Interviewer: A helical proline sits amid the hydrophobic side chains of this site, on a cysteine-rich domain-containing protein from a Deltaproteobacteria bacterium.

The target sequence is: MFKEAGVSHIVTSDPHSFYSFTHEYPEWGNRVRVQHYAQFINDLIRDGKLTLRSEMKKRVTYHDPCYLGRHSGVFEEPRELIGQIPGVDLVEMENAKEDSNCCGMGGGRMWMEPPKGLLSSQVIAEKRVEQALDTKAEVLLTACPFCNITLSDAIKSMEKEGSIKVMDITELICSSLQ

The starting 64-residue minibinder is: GPPRLEVIFVSGGLMVRITDEDAEVEPEPLSEFEEIARRSSRLARILLEITEQMLRILRAVLSQ

The predicted pose of the binder on its target:
């Protein structure tokens, strides 16, 4: 419980932690503002506290991490943030936002054999990479370290490393700071 | 009085307390994902890279 007078704001880079904090804090009787970094950075830019200066002429697409998107309802803030990067052209995949499939990694699936009748995390991730390739994007953005690993591995297994690269949104933001 | 800015950044078993003056890294004592991070050096590396990117962003904010 964050009951000391100085703590009212938590920022996370991990959609699983974001989901856990947003569902657990009402039980502790203390309300702490919880944001994923995409929401936080967007606020900084909107408030004039951060300026992105360098133009990033890149065609990008975005994968909604399931614990940020489907489970937590956060779809627009990551897209708004991407849109603040000068020169970036965001093209949506066929199954975006509420229709987005998970990257196949939820709940530690990347280390497990799939239950009978369900696709492996690798197969699920490869289908997502196919959708990203269809956009002709050169960068597949996500906001989740688990999605980063899983989608990157899928790109490698499909031998598409020369066609598309996975990046966390923060990587692109840092490239545009100067 | 309260700090001008205090943000706790949570990344895969690490908590980063960020203020106007500094950033401190400490283990996240209640993260259910700490076990997952410890089992994968690749995940730990990506989490640290994202944390480093966030620190660079906040440093840019402080420098205006």
């Amino acid at each position: 419980m964050f009951k000391e007078a100085g703590v009212s704001h938590i920022v996370t880079s991990d959609p699983h932690s974001f989901y856990s904090f947003t569902h657990e804090y009402p039980e502790w009787g203390n309300r702490v503002r919880v944001q994923h970094y995409a929401q936080f950075i967007n606020d900084l830019i909107r408030d004039g506290k951060l300026t992105l200066r360098s133009e990033m002429k890149k065609r990008v697409t975005y994968h909604d991490p399931c614990y940020l998107g489907r489970h937590s309802g956060v779809f627009e803030e990551p897209r708004e943030l991407i849109g603040q990067i000068p020169g970036v052209d965001l093209v949506e995949m066929e199954n975006a936002k509420e229709d987005s499939n998970c990257c196949g990694m939820g709940g530690g699936r990347m280390w497990m054999e799939p239950p009978k009748g369900l696709l492996s995390s690798q197969v699920i991730a490869e289908k997502r990479v196919e959708q990203a390739l269809d956009t002709k994007a050169e960068v597949l953005l996500t906001a989740c370290p688990f999605c980063n690993i899983t989608l990157s591995d899928a790109i490698k297994s499909m031998e598409k490393e020369g066609s598309i690269k996975v990046m966390d949104i923060t990587e692109l933001i840092c490239s545009s700071l100067q | 009085g309260p700090p001008r800015l205090e943000v706790i950044f949570v990344s895969g078993g690490l908590m980063v307390r960020i203020t106007d003056e500094d950033a401190e890294v400490e283990p996240e004592p209640l993260s259910e994902f700490e076990e997952i991070a410890r089992r994968s050096s690749r995940l730990a590396r990506i989490l640290l890279e994202i944390t480093e990117q966030m620190l660079r962003i906040l440093r840019a904010v402080l420098s205006q």

How do they meet?

Designer: The binder's second helix covers that proline, target Pro145, while its first strand pairs with a target strand. All structures and outcomes here are computed predictions, and real binding may differ.

Interviewer: What about binder Ser11 to Asn, Glu28 to Arg, Ile46 to Leu and Leu48 to Val together?

Designer: Ser11 hydrogen-bonds to target Ser13, and Ile46 touches target Pro145, Asn148 and Ile149; the others lack steady contacts. The variant underperforms in silico and is dropped. It has no reliable pose, and no substitution can be singled out.

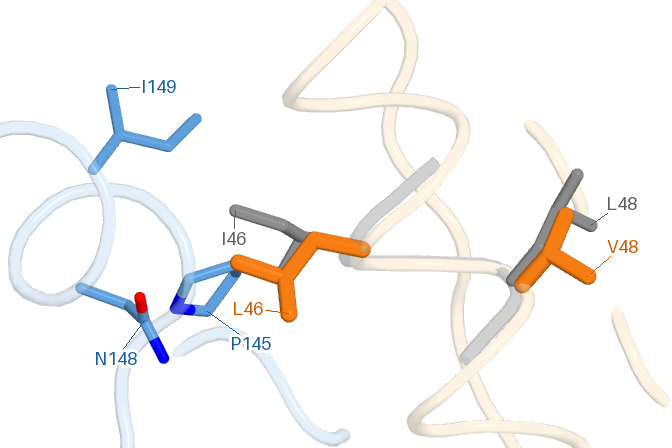
Binder Ile46 to Leu and Leu48 to Val, with old side chains gray, new ones orange, and target Pro145, Asn148 and Ile149 blue. Here and below, any dashes link polar atoms that lie close in one sampled model; the discussion ignores those that don't recur across predictions.

Interviewer: And binder Leu43 to Tyr?

Designer: Leu43 rests against target Pro145, Phe146 and Ile149. The substitution is predicted to be neutral and is not kept. Tyrosine hydrogen-bonds to target Asp14 but leaves Ile149, and the pose shifts, losing some strand pairing. Gains and losses may cancel.

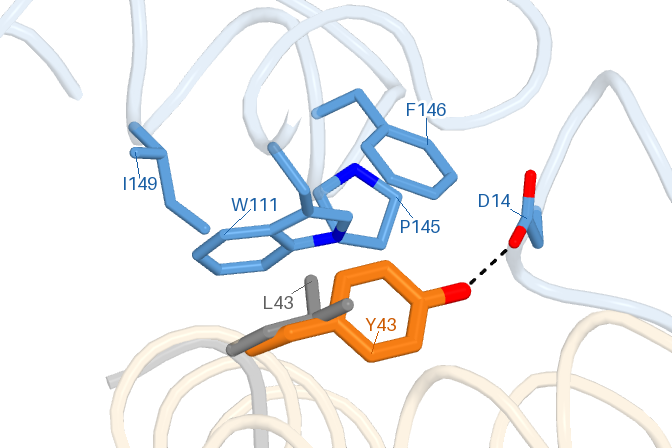
Binder Leu43 to Tyr, with target Asp14, Pro145, Phe146 and Ile149.

Interviewer: What does binder Ile46 to Gln do?

Designer: Ile46 covers target Pro145, Asn148 and Ile149. The calculation is indifferent, so isoleucine stays. Glutamine reaches the same residues, suggesting this spot tolerates some polarity.

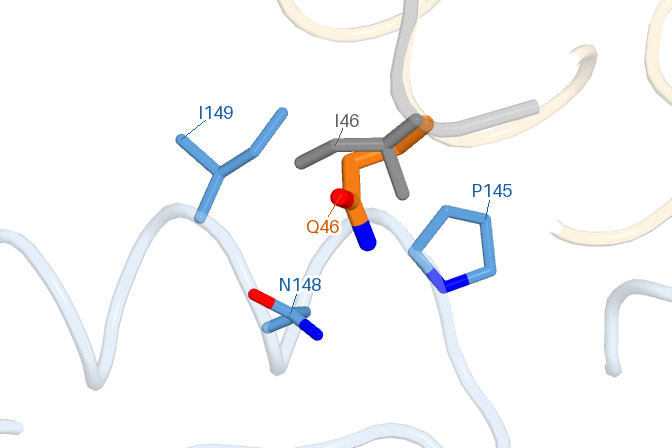
Binder Ile46 to Gln, with target Pro145, Asn148 and Ile149.

Interviewer: Binder Pro3 to Asn?

Designer: This loop proline has no lasting target contact. Predicted affinity is about the same, and proline remains. Asparagine also stays clear of the target.

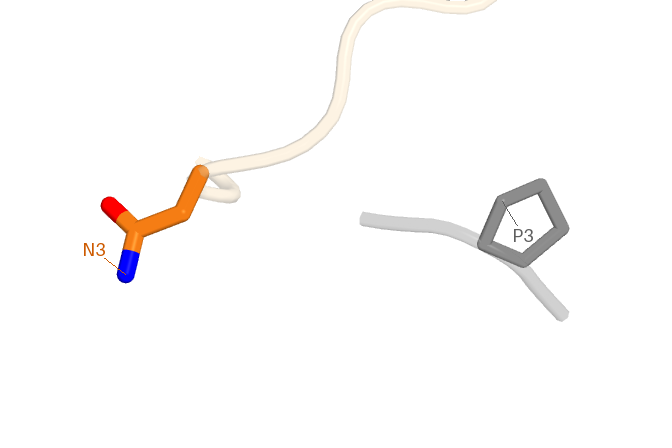
Binder Pro3 to Asn, with the old binder overlaid on the new pose.

Interviewer: How about Ile36 to Val, in the binder's first helix?

Designer: Ile36 leans on target Trp111. The variant is neutral in silico and is set aside. Valine keeps that contact, so the extra carbon seems dispensable.

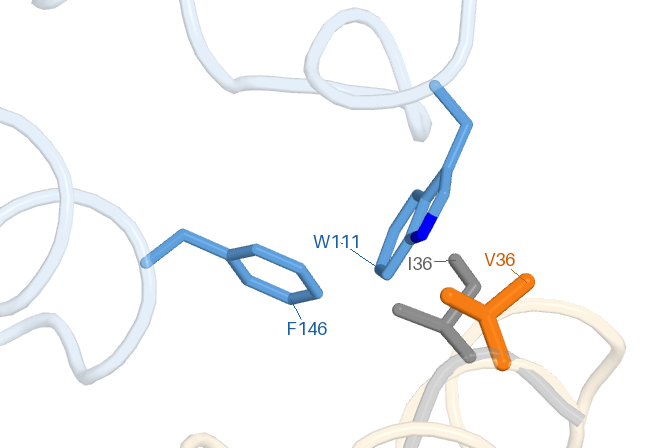
Binder Ile36 to Val, with target Trp111 and Phe146.

Interviewer: And Gln53 to Arg, in its second helix?

Designer: Gln53 lies against target Thr170, Glu171 and Cys174. Arginine is expected to enhance affinity, making this the best design so far. It keeps those contacts and adds a hydrogen bond to Thr170. That bond, and perhaps positive charge near acidic Glu171, may explain the gain.

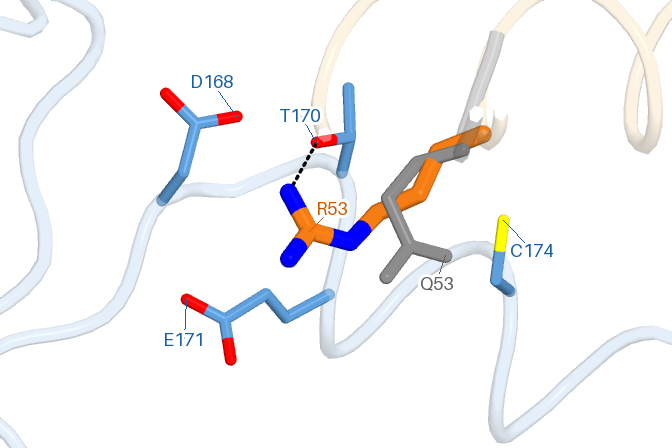
Binder Gln53 to Arg, with target Asp168, Thr170, Glu171 and Cys174.

Interviewer: Suppose that binder takes Glu6 to Arg, Ile8 to Val, Leu30 to Lys and Ile57 to Gly.

Designer: Glu6 grazes the target around Val7, Ile8 pairs with the backbone of target His9 and Val11, Leu30 has no steady partner, and Ile57 meets target Ile173 and Cys174. The calculation strongly disfavors the variant, which is discarded. No dependable pose emerges. Glycine could remove packing and weaken the helix, but its effect is not isolated.

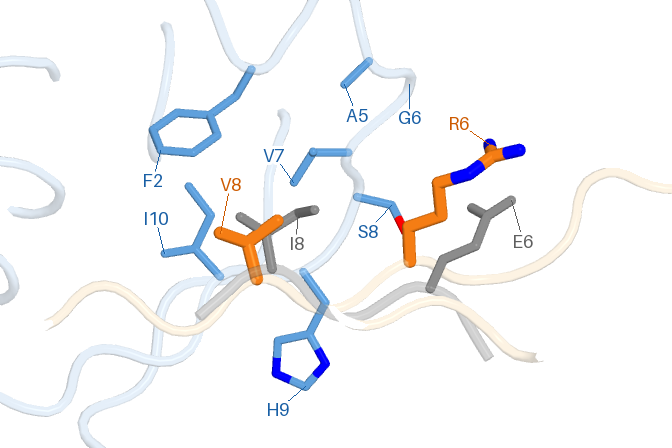
Binder Ile8 to Val and Glu6 to Arg, with target Phe2, Val7 and His9.

Interviewer: What about binder Phe33 to Tyr?

Designer: Phe33, in the first helix, makes no consistent target contact. The substitution is predicted to be neutral and is left out. Tyrosine reaches target His16 and Phe146, so added contact need not bring a gain.

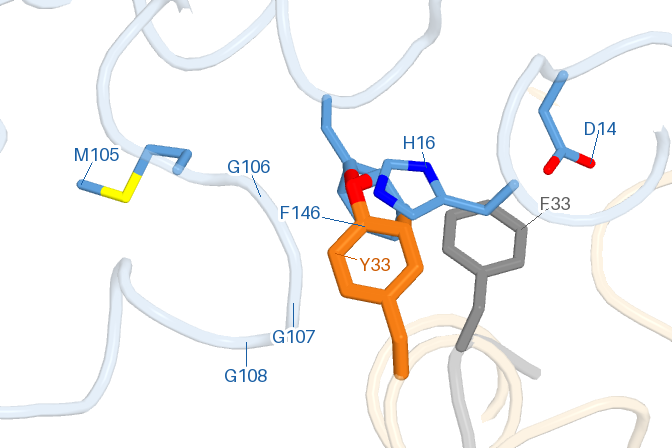
Binder Phe33 to Tyr, with target His16 and Phe146.

Interviewer: And binder Leu30 to Ala, Leu47 to Ile, Arg53 to Gln and Leu58 to Glu?

Designer: Leu30 is outside the interface, Leu47 touches target Pro145, Arg53 bonds to target Thr170, and Leu58 meets target Phe40. This variant underperforms badly in silico and is dropped. Its placement is uncertain. Losing arginine or putting charge against Phe40 might contribute, though the effects cannot be separated.

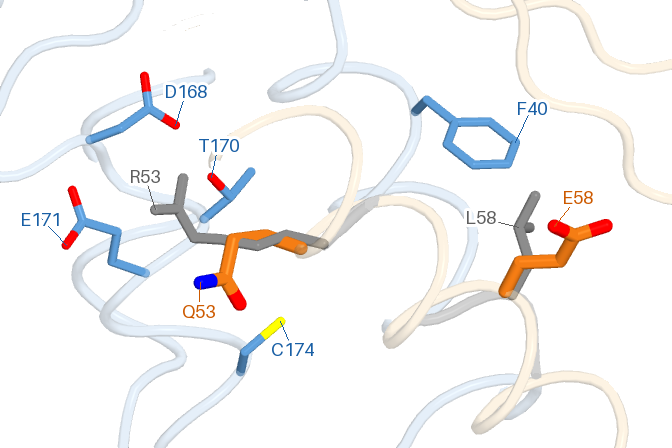
Binder Arg53 to Gln and Leu58 to Glu, with target Phe40, Thr170 and Glu171.

Interviewer: Binder Ile57 to Thr, alone?

Designer: Ile57 nestles against target Ile173 and Cys174. Threonine is expected to reduce affinity sharply, so isoleucine stays. No convincing pose remains, probably because a smaller, polar side chain suits this hydrophobic patch poorly.

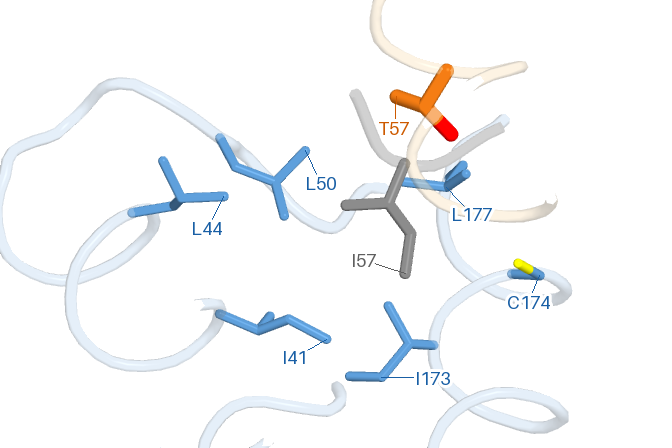
Binder Ile57 to Thr, overlaid on the earlier pose, with target Ile41, Ile173 and Cys174.

Interviewer: What does binder Glu6 to Met do?

Designer: Glu6 only brushes target Ala5, Gly6, Val7 and His9. Computed affinity hardly moves, and the variant is not kept. Methionine settles on target Val7, apparently too peripheral a contact to matter.

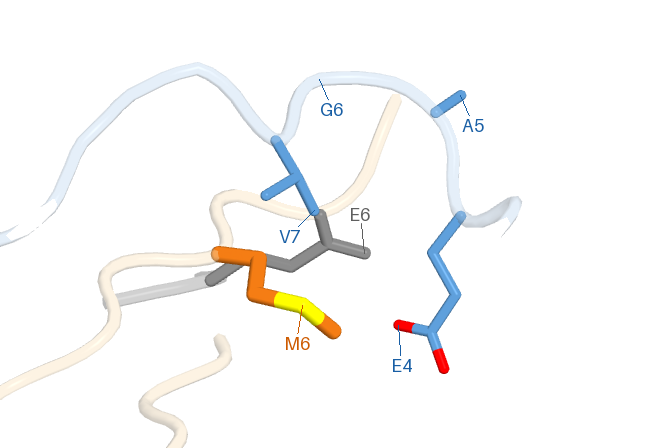
Binder Glu6 to Met, with target Ala5, Gly6 and Val7.

Interviewer: Binder Leu47 to Val?

Designer: Leu47 sits on target Pro145. The calculation favors neither, so leucine remains. Valine still reaches the proline, which may be enough.

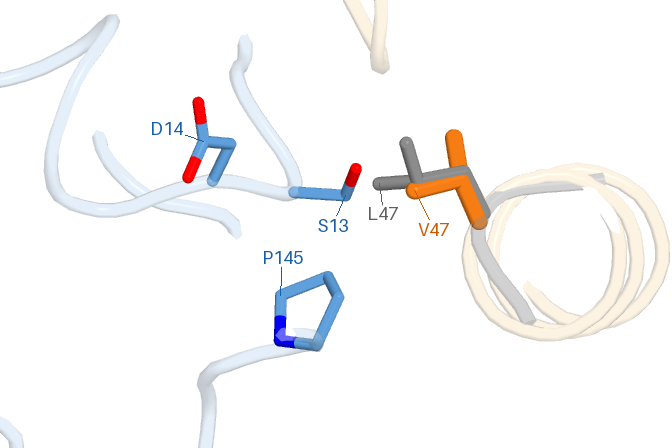
Binder Leu47 to Val, with target Ser13, Asp14 and Pro145.

Interviewer: How about binder Val10 to Ile with Ser11 to Asn?

Designer: Val10 pairs with the backbone of target Val11 and Ser13, and Ser11 also bonds to that serine. The pair is predicted to be neutral and is not adopted. Those bonds persist, perhaps explaining the tie, although isoleucine adds packing against target Ile10 and Phe21.

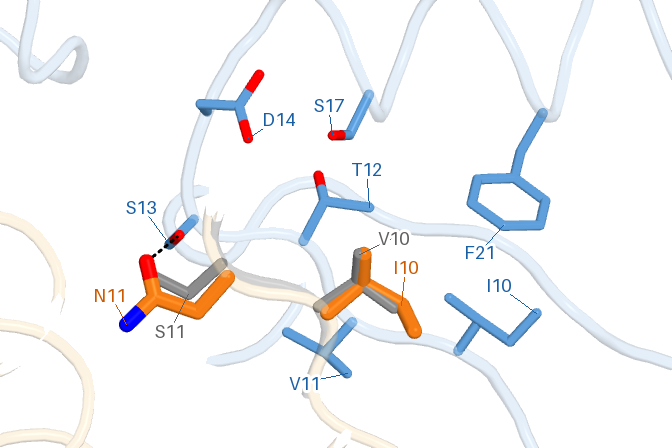
Binder Val10 to Ile and Ser11 to Asn, with target Ile10, Val11, Ser13 and Phe21.

Interviewer: And binder Glu6 to Asp, Ser11 to Asn, Gly12 to Ala and Leu47 to Ile?

Designer: Glu6 skims the target, Ser11 bonds to target Ser13, loop residue Gly12 has no steady contact, and Leu47 touches target Pro145. The variant is strongly favored by the calculation and becomes the best design so far. Ala12 meets target Phe146 and makes a backbone hydrogen bond to target Asp14. Asp6 grazes target His9, Asn11 rests on Ser13, and Ile47 keeps Pro145. Binder Arg53 also gains a salt bridge with target Glu171. The loop's new foothold may help, but credit belongs to the set.

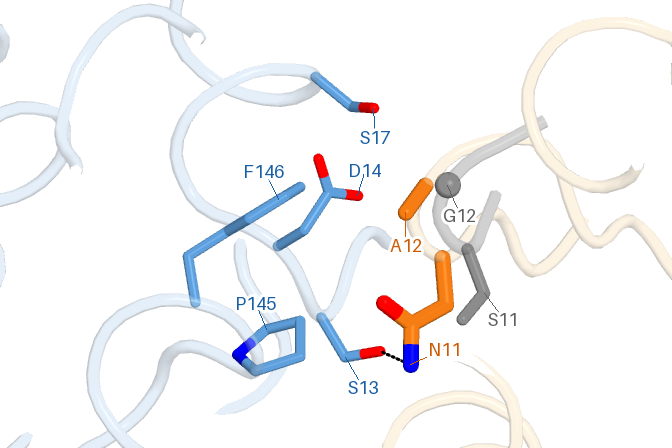
Binder Ser11 to Asn and Gly12 to Ala, with target Ser13, Asp14 and Phe146.

Interviewer: What about binder Phe9 to Val with Ala12 to Met?

Designer: Phe9 lies on target Val11, while Ala12 engages target Asp14 and Phe146. The pair is predicted to be beneficial, and both are carried forward. Val9 makes little contact, but Met12 lies along target Asp14 and His16, with backbone hydrogen bonds to target Asp14 and Ser17. Binder Asn11 gains a bond to the backbone of target Ser13. A better-seated loop is plausible, though neither substitution is isolated.

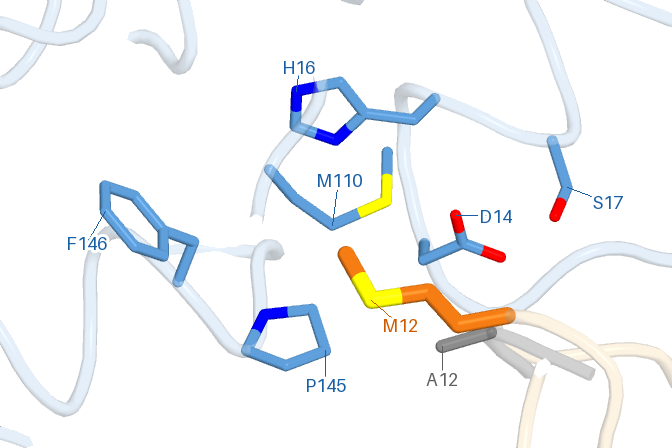
Binder Ala12 to Met, with target Asp14, His16 and Ser17.

Interviewer: And binder Leu30 to Tyr?

Designer: Leu30 sits in a loop without stable target contact. The substitution is predicted to be deleterious and is rejected. Tyrosine finds no partner either. Binder Val61 gains target Leu44 while binder Val7 loses target Phe40, which does not clearly explain the result.

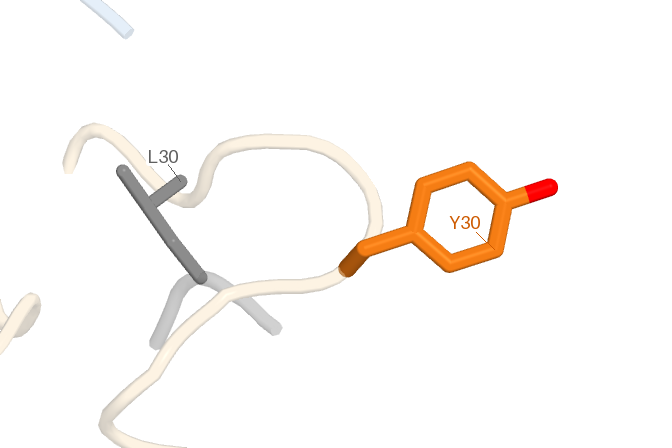
Binder Leu30 to Tyr, with the old binder overlaid on the new pose.

Interviewer: Which design is best overall?

Designer: The binder carrying Glu6 to Asp, Phe9 to Val, Ser11 to Asn, Gly12 to Met, Leu47 to Ile and Gln53 to Arg. It far outperforms the start in silico, with a confidently predicted interface.

Its sequence is: GPPRLDVIVVNMGLMVRITDEDAEVEPEPLSEFEEIARRSSRLARIILEITERMLRILRAVLSQ

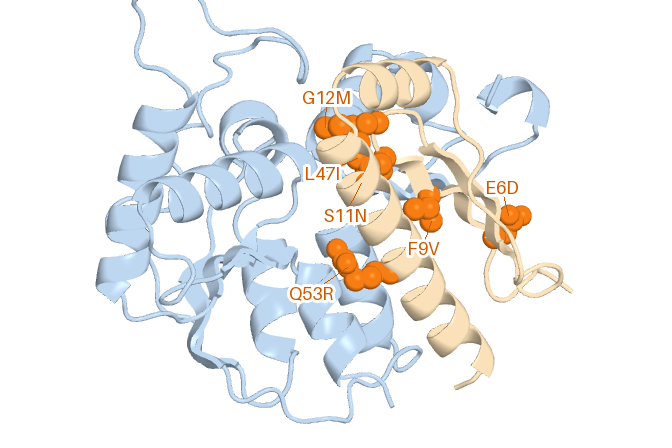
The final complex, with the target pale blue, the binder pale orange, and side chains that differ from the start as orange spheres.

Interviewer: So what does this target want from a binder?

Designer: The predictions favor a strand whose positions 8 and 10 pair with the backbone of target His9, Val11 and Ser13, followed by Asn11 and Met12 engaging the target from Ser13 to Ser17. Along the binder's helix, they favor aliphatic residues at 43, 46, 47 and 50 around target Pro145, though Tyr43, Gln46 and Val47 are each tolerated. Binder Arg42 and Arg53 complement target Asp153 and Glu171, while hydrophobic binder positions 54, 57 and 58 cover target Tyr37, Phe40, Ile41 and Ile173. The predictions argue against a small or polar residue at binder position 57, against tyrosine at 30 and, less certainly, against an acidic residue at 58.